# Replacements in a minibinder against chorismate mutase

The binder covers a largely basic surface of chorismate mutase from a TACK group archaeon: a loop with its flanking helices, one face of the last helix, and the end of the chain. The binder itself has 74 residues and meets this surface with two helices.

Target sequence: MSDELNILREKISALDEQILKLLAERVTVAKEIGKIKREHGKPITDREREKQVYAKVRTYAEKIGLNPEDCEQVFRKIVKMCKRVQYKL

Starting binder: SELERLQTELGNPIDDYNDYQEAANYFTKAYKELVGKSKRLARYALLQVTTYQRYMGEASEEIAEAIEAVKAAQ

A model of the two together, with the target as the first chain:
């Protein structure tokens, strides 16, 4: 019983590390996007593009059996984090 | 539920408004630090300020619309 719980907790921790690795990669891409935006004098936030991102997230979440609203809320936080790295001038 | 969904849709533009305000404040401070050091970066900081101020206006309109939707569902 307690060994099964510990095994599952270790599986969750490993998944968390994978998620964080992907987030770090996303941040790296966001930094490169920010550099291009600054070079071309473009705003950091593009509201219409973000709506497209959330629509794609919702569609894919449904496809893989996740709640689309929950996933959108998670991605709103991810997008915010990635935008903040673009603030560095 | 329908009401819960509409309340989430009201919460999103409220969060957006607050985030845009924070960003506008951040780039206002950045502008003040960059004036006299880099014209290019100061101009870019000012672009961010004006963009986020415009987006705050858009979010305010979305908040007003979302409030009416919540009222209609009650």
């Amino acid at each position: 019983m307690s060994d099964e719980l510990n095994i599952l907790r270790e599986k969750i921790s490993a998944l968390d590390e994978q998620i964080l690795k992907l987030l770090a990669e996303r941040v790296t891409v966001a930094k490169e996007i920010g550099k291009i935006k600054r070079e071309h004098g473009k705003p950091i936030t593009d509201r219409e593009r973000e709506k497209q991102v959330y629509a794609k997230v919702r569609t894919y979440a449904e496809k893989i059996g996740l709640n689309p609203e929950d996933c959108e809320q998670v991605f709103r936080k991810i997008v915010k984090m990635c935008k903040r790295v673009q603030y560095k001038l | 539920s329908e009401l819960e969904r509409l309340q989430t849709e009201l919460g999103n533009p409220i969060d957006d408004y607050n985030d845009y305000q924070e960003a506008a404040n951040y780039f206002t401070k950045a502008y003040k630090e960059l004036v006299g050091k880099s014209k290019r970066l100061a101009r870019y900081a000012l672009l961010q300020v004006t963009t986020y101020q415009r987006y705050m206006g858009e979010a305010s309109e979305e908040i007003a619309e979302a409030i009416e939707a919540v009222k209609a569902a009650q």

Binder helix 1 runs along target Q73, R76, K80 and Y87. Helix 2 follows the target loop from G41 to D46, and both helices reach target R47.

All structures here are predicted, and the effect of each replacement is computed from them, not measured. Each design is built on the best design so far and compared with it, and its replacements carry forward only if it ranks higher.

## 1. D19E

Binder D19, in helix 1, lies against target K80 and forms a salt bridge with it. With glutamate here, the design ranks higher. E19 still rests on K80, but its salt bridge now goes to target K83. The extra methylene probably lets the acid reach one lysine while lying along the other. D19E carries forward.

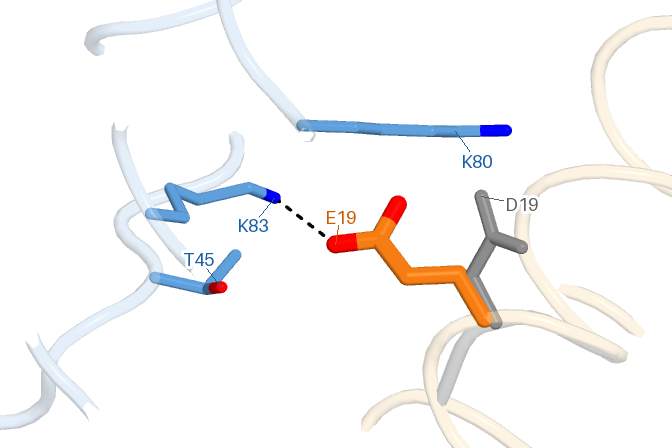
D19E, with the old side chain in gray, the new one in orange, and target T45, K80 and K83 in blue. These views use one predicted model apiece and draw its polar contacts as dashes; some don't hold up in repeat predictions, and the text doesn't count them.

## 2. Y55R

In helix 2, binder Y55 covers target T45 and R47 and hydrogen bonds to the T45 backbone. Computed binding goes down sharply with arginine. R55 only grazes those residues, and binder D16 and Y20 lose their hold on R47. Removing the ring and placing a positive charge beside R47 probably unsettles the whole group.

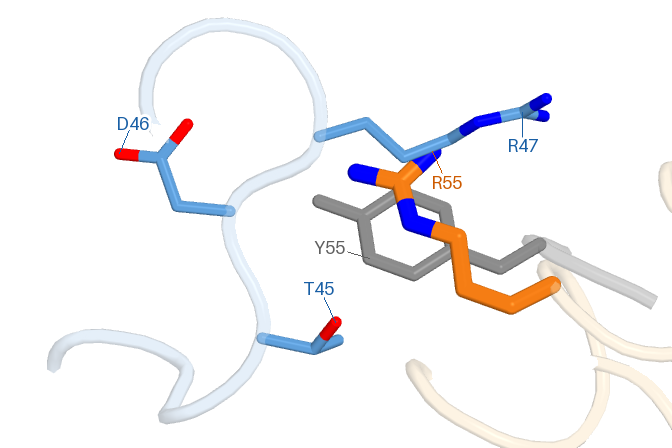
Y55R beside target T45, D46 and R47.

## 3. Y20W, L34F, A59P

Binder Y20 lies against target R47 and hydrogen bonds to it, while L34 just brushes target L89 and A59 barely reaches R47. The three replacements bring a large predicted loss. No reliable pose emerges, so new contacts cannot be assigned. Proline may distort helix 2, or tryptophan may crowd R47, but neither is tested alone.

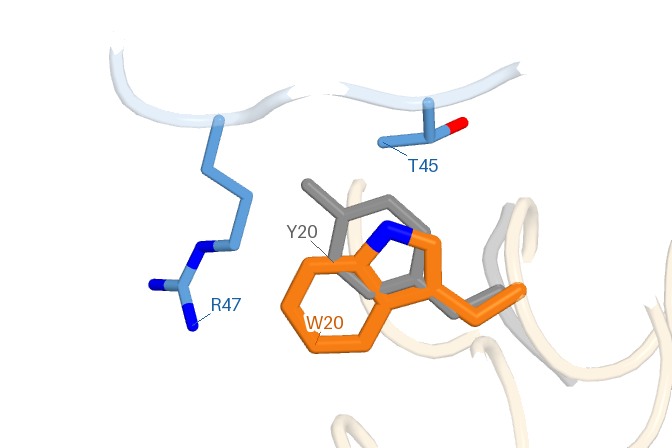
Y20W with target T45 and R47.

## 4. N12D

Binder N12, in helix 1, hydrogen bonds to target Q73 and rests against R76. Aspartate is predicted to be harmful. D12 keeps both contacts and adds a salt bridge to R76, but it also sits close to target E69 and E72. Repulsion from these acids probably outweighs the new pairing.

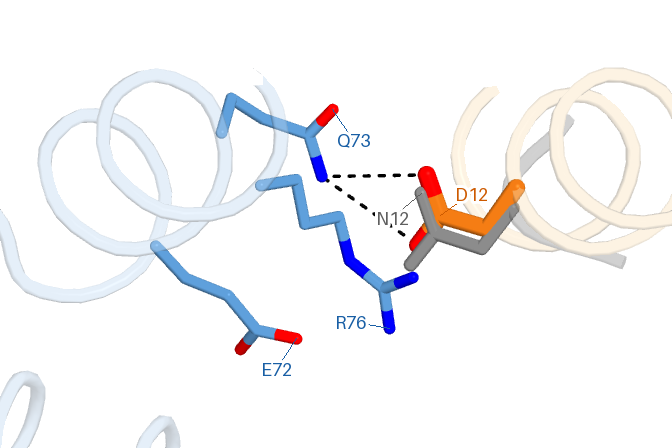
N12D near target E72, Q73 and R76.

## 5. A45R

Binder A45, in helix 2, makes only glancing contact with L89, the target's last residue. The arginine design ranks lower. R45 hydrogen bonds to the L89 backbone, but binder F27 and L41 come away from L89, and Y44 from target K37. The long side chain seems to gain its polar contact at the cost of more useful packing.

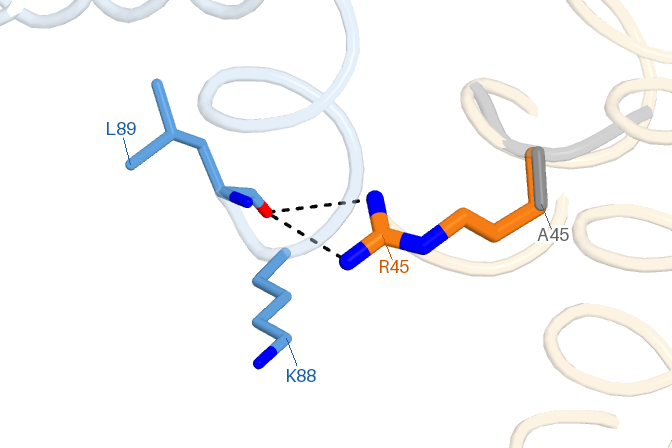
A45R next to target K88 and L89.

## 6. Y20F, Y44F, E58L

Binder Y20 hydrogen bonds to target R47, and E58 forms a salt bridge with it. Binder Y44 nests among target K37, R38, G41, K42 and L89, with a hydrogen bond to the K42 backbone. Together the replacements are computed to be unfavorable.

F20 still lies against R47, and F44 contacts target K37, R38, I44 and L89, but the hydrogen bonds are gone and L58 hardly reaches R47. The lost polar contacts are the likely cost, though their separate shares are unknown.

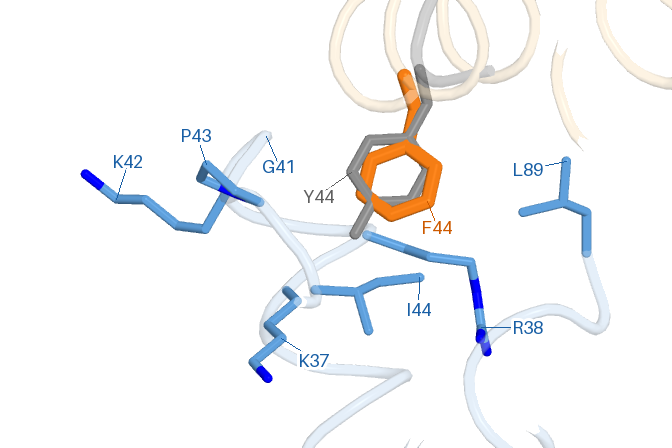
Y44F among target K37, R38, G41 to I44, and L89.

## 7. Y26D

The ring of binder Y26, in helix 1, leans on target Y87. With aspartate, the design ranks far lower, and the binder cannot be placed with confidence. A short, charged side chain is presumably a poor substitute for aromatic packing, and it may also weaken the helix.

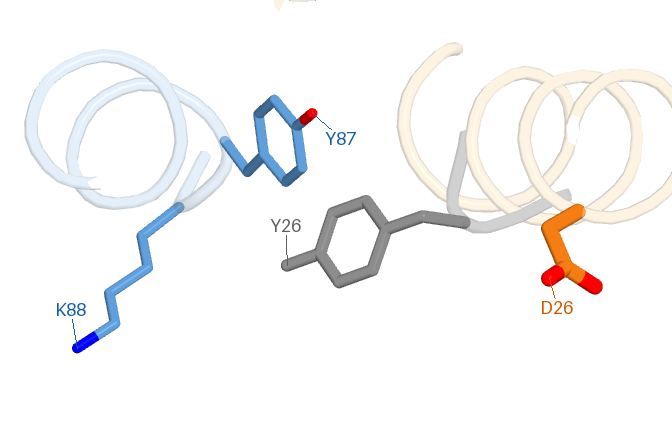
Y26D laid onto the earlier design's pose, with target Y87 and K88.

## 8. Y52F

Binder Y52, in helix 2, sits against target T45 and hydrogen bonds to it. Removing its hydroxyl causes a large predicted loss. F52 stays against T45 without the hydrogen bond, and binder Y55 also loses its bond to the T45 backbone. The hydroxyl probably helps hold this part of the helix in register with the loop.

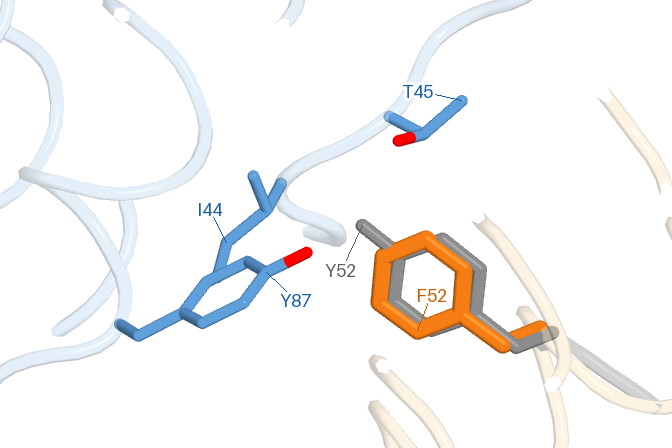
Y52F with target I44, T45 and Y87.

## 9. E19P, Y26F, L41I

Binder E19 spans target K80 and K83, Y26 rests on target Y87, and L41 touches target L89. This combination is predicted to be very harmful and yields no dependable pose. Proline removes the acid and probably disrupts helix 1, although the two milder replacements may contribute too.

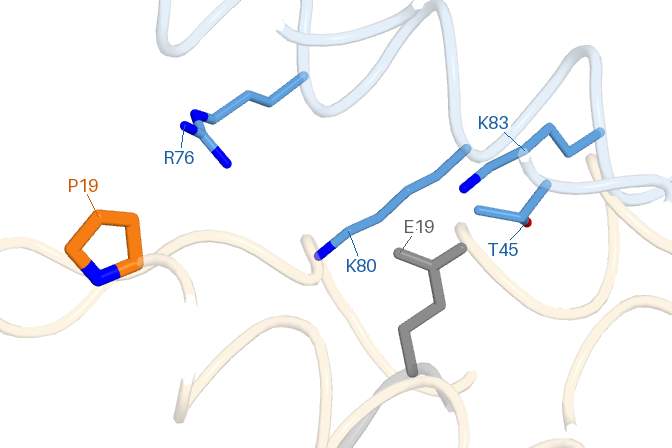
E19P laid onto the earlier design's pose, with target T45, R76, K80 and K83.

## 10. P13L, Q48N, Q53L

Binder P13 in helix 1 and Q53 in helix 2 have no lasting contact with the target, while Q48 lies against target I44 and hydrogen bonds to its backbone. Computed binding goes up, and all three replacements carry forward.

N48 keeps the I44 contacts, L13 skims target R47, and L53 stays clear of the target. Binder L47 gains contact with target P43, while D16 loses its salt bridge to R47. These shifts do not clearly explain the gain. Removing proline may steady helix 1, but that replacement is not isolated.

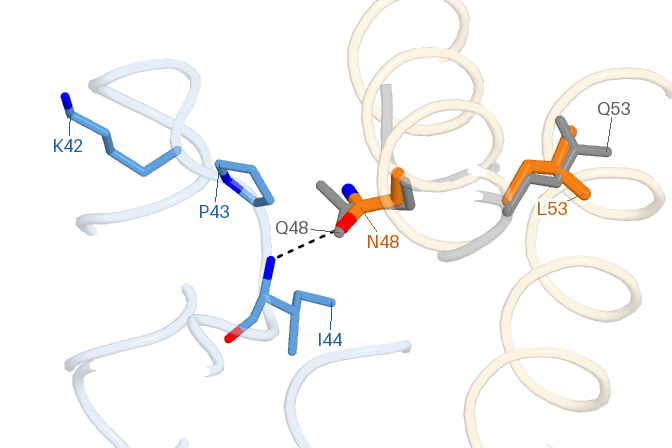
Q48N and Q53L with target K42, P43 and I44.

## 11. L41K, N48Q, L53E

In helix 2, binder L41 touches target L89, N48 holds target I44, and L53 has no steady partner. The replacements are predicted to be harmless, ranking about the same, and are not kept. K41 still contacts L89, probably through its aliphatic stem, and Q48 makes the same backbone hydrogen bond as N48. This tolerance at 48 and 53 hints, without proof, that P13L mattered in design 10.

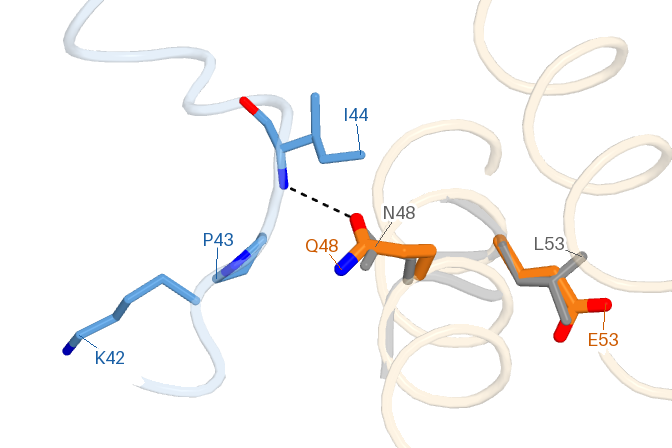
N48Q and L53E with target K42, P43 and I44.

## 12. Y44A

Binder Y44 fills the space among target K37, R38, G41, K42 and L89 and bonds to the K42 backbone. Cutting it back to alanine sends computed binding far down. A44 scarcely reaches G41, and binder F27 and L47 lose contact with L89 and G41 respectively. The tyrosine appears to anchor this end of the interface and support the packing around it.

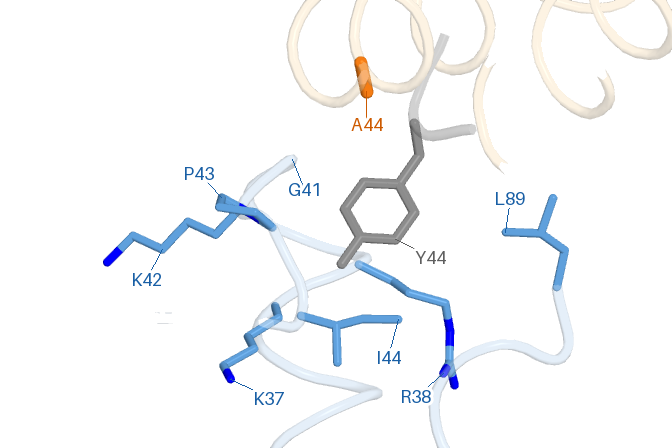
Y44A among target K37, R38, G41 to I44, and L89.

## 13. Y20I, E22P, R40F

Binder Y20 packs against target R47 and hydrogen bonds to it, E22 has no consistent target contact, and R40 grazes target R38. The design ranks much lower. F40 now lies against R38, but neither I20 nor P22 engages the target, and binder N48 loses its packing with target I44. Losing the R47 contact and putting proline inside helix 1 are both plausible causes.

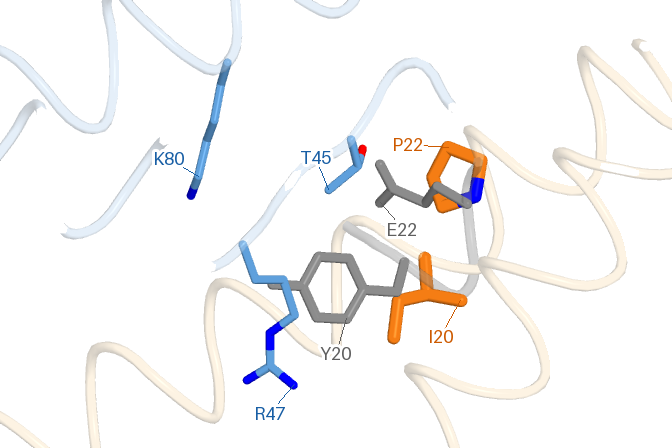
Y20I and E22P with target T45, R47 and K80.

## 14. T51L

Binder T51, in helix 2, rests on P43 of the target loop. Leucine gives a predicted loss. L51 still touches P43, and binder Y55 gains a hydrogen bond to the backbone of target R47, but L47 and N48 lose packing against target G41 and I44. The larger side chain may keep the helix from settling closely along the loop.

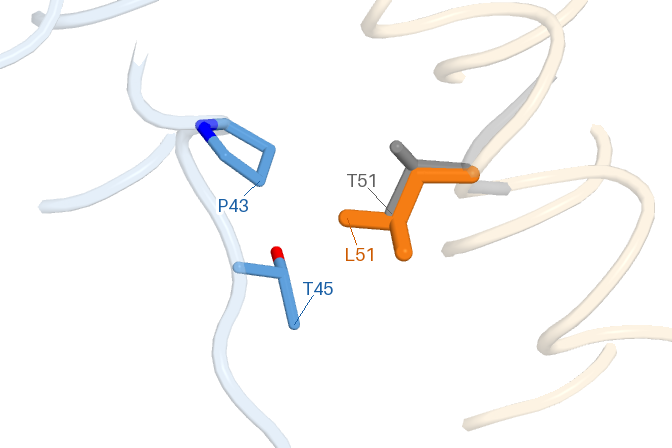
T51L beside target P43 and T45.

## 15. A23F

In the best design so far, binder A23 in helix 1 only lightly touches target Y87. Phenylalanine is computed to be strongly unfavorable. F23 packs against target K83 and Y87, binder E22 gains salt bridges to target K80 and R84, and Y26 bonds to the Y87 backbone, while N48 loses packing with target I44. The contacts do not readily explain so large a loss, though the ring may wedge helix 1 out of position.

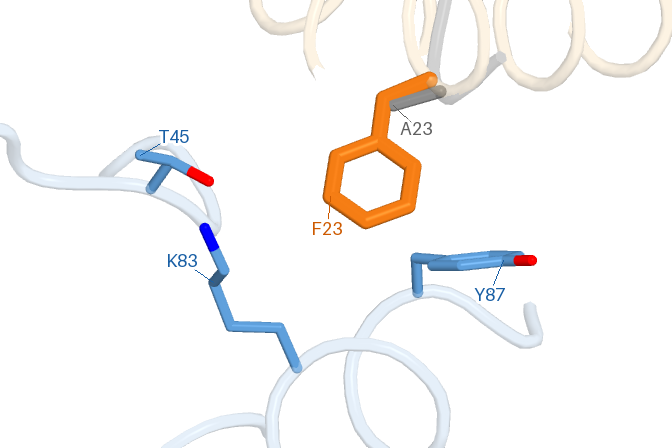
A23F with target T45, K83 and Y87.

## 16. N12Q, L47Y, E58K

Binder N12 contacts target Q73 and R76, L47 covers target G41 and P43, and E58 pairs with target R47. Computed binding drops steeply. Q12 keeps R76 but loses the hydrogen bond to Q73, Y47 retains only P43, and binder N48 lets go of target I44. K58 puts a positive charge near R47. Repulsion there and crowding at the loop are likely causes, but this design cannot separate them.

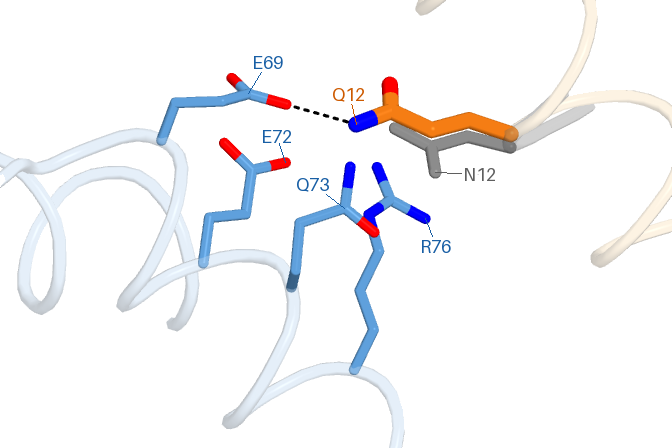
N12Q near target E69, E72, Q73 and R76.

## 17. R40K, Y52T, Y55W

Binder R40 brushes target R38. Y52 and Y55 both pack against target T45 and hydrogen bond to it, and Y55 also covers target R47. The result is a large predicted loss. W55 preserves the contacts of Y55, but T52 barely reaches T45 and K40 has no steady partner. Design 8 makes the loss of Y52 the leading suspect, although the other replacements may add to it.

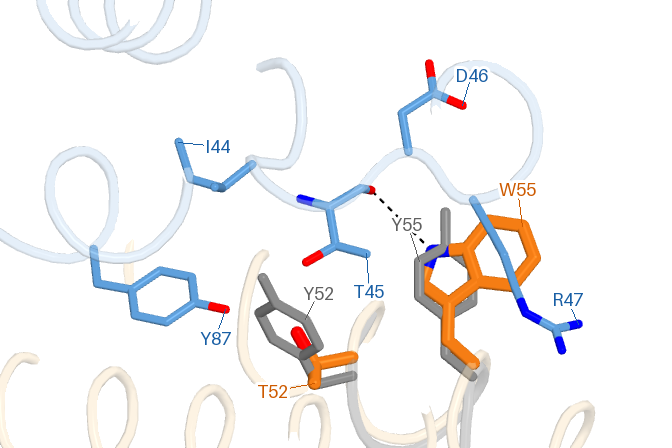
Y55W and Y52T with target I44, T45, D46, R47 and Y87.

## 18. E19S

Binder E19 lies along target K80 and forms a salt bridge with K83. The serine design ranks far lower. S19 hardly touches K80, the bridge is gone, and binder N48 loses packing with target I44. A new salt bridge from binder E22 to target R84 does not compensate. Taken with design 1, this suggests that position 19 needs both negative charge and reach.

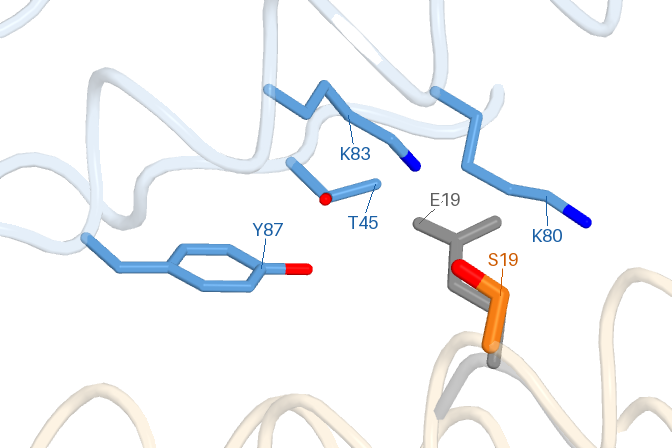
E19S with target T45, K80, K83 and Y87.

## The best design and what the target wants

Design 10 is the best overall. It carries P13L, D19E, Q48N and Q53L, ranks far higher than the starting binder, and has a confidently predicted interface.

Final binder: SELERLQTELGNLIDDYNEYQEAANYFTKAYKELVGKSKRLARYALLNVTTYLRYMGEASEEIAEAIEAVKAAQ

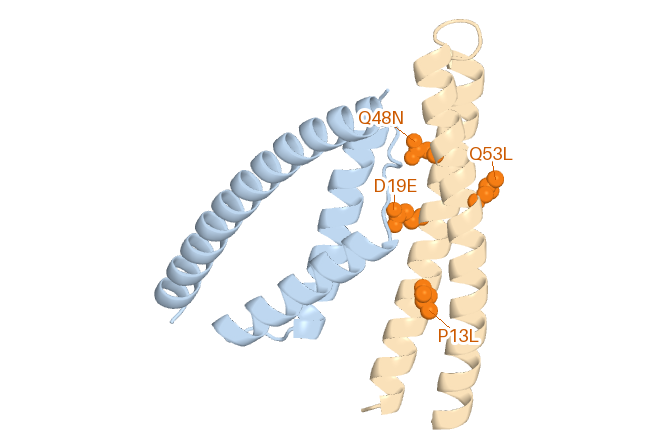
The final complex, with the target in pale blue, the binder in pale orange, and the side chains that differ from the start as orange spheres.

Along the target loop, the predictions favor binder tyrosines that both pack and hydrogen bond: Y44 between target K37, R38, K42 and L89, and Y52 and Y55 at target T45. At 52, the ring alone is not enough. Between these anchors, either asparagine or glutamine at 48 can bond to the backbone of target I44, and threonine suits 51 better than leucine.

On helix 1, they favor glutamate at 19 for target K80 and K83, tyrosine at 26 against target Y87, a small residue at 23, and neutral asparagine at 12. Binder Y20 and E58 appear worth keeping around target R47, although they are only replaced in combinations. Positions 41 and 53 seem more tolerant.

The predictions disfavor positive charge near target R47, an acid near target E69 and E72, and probably proline within the binder helices. They also disfavor the larger side chains tried at binder positions 23, 45 and 51, where new contacts come at the expense of existing packing.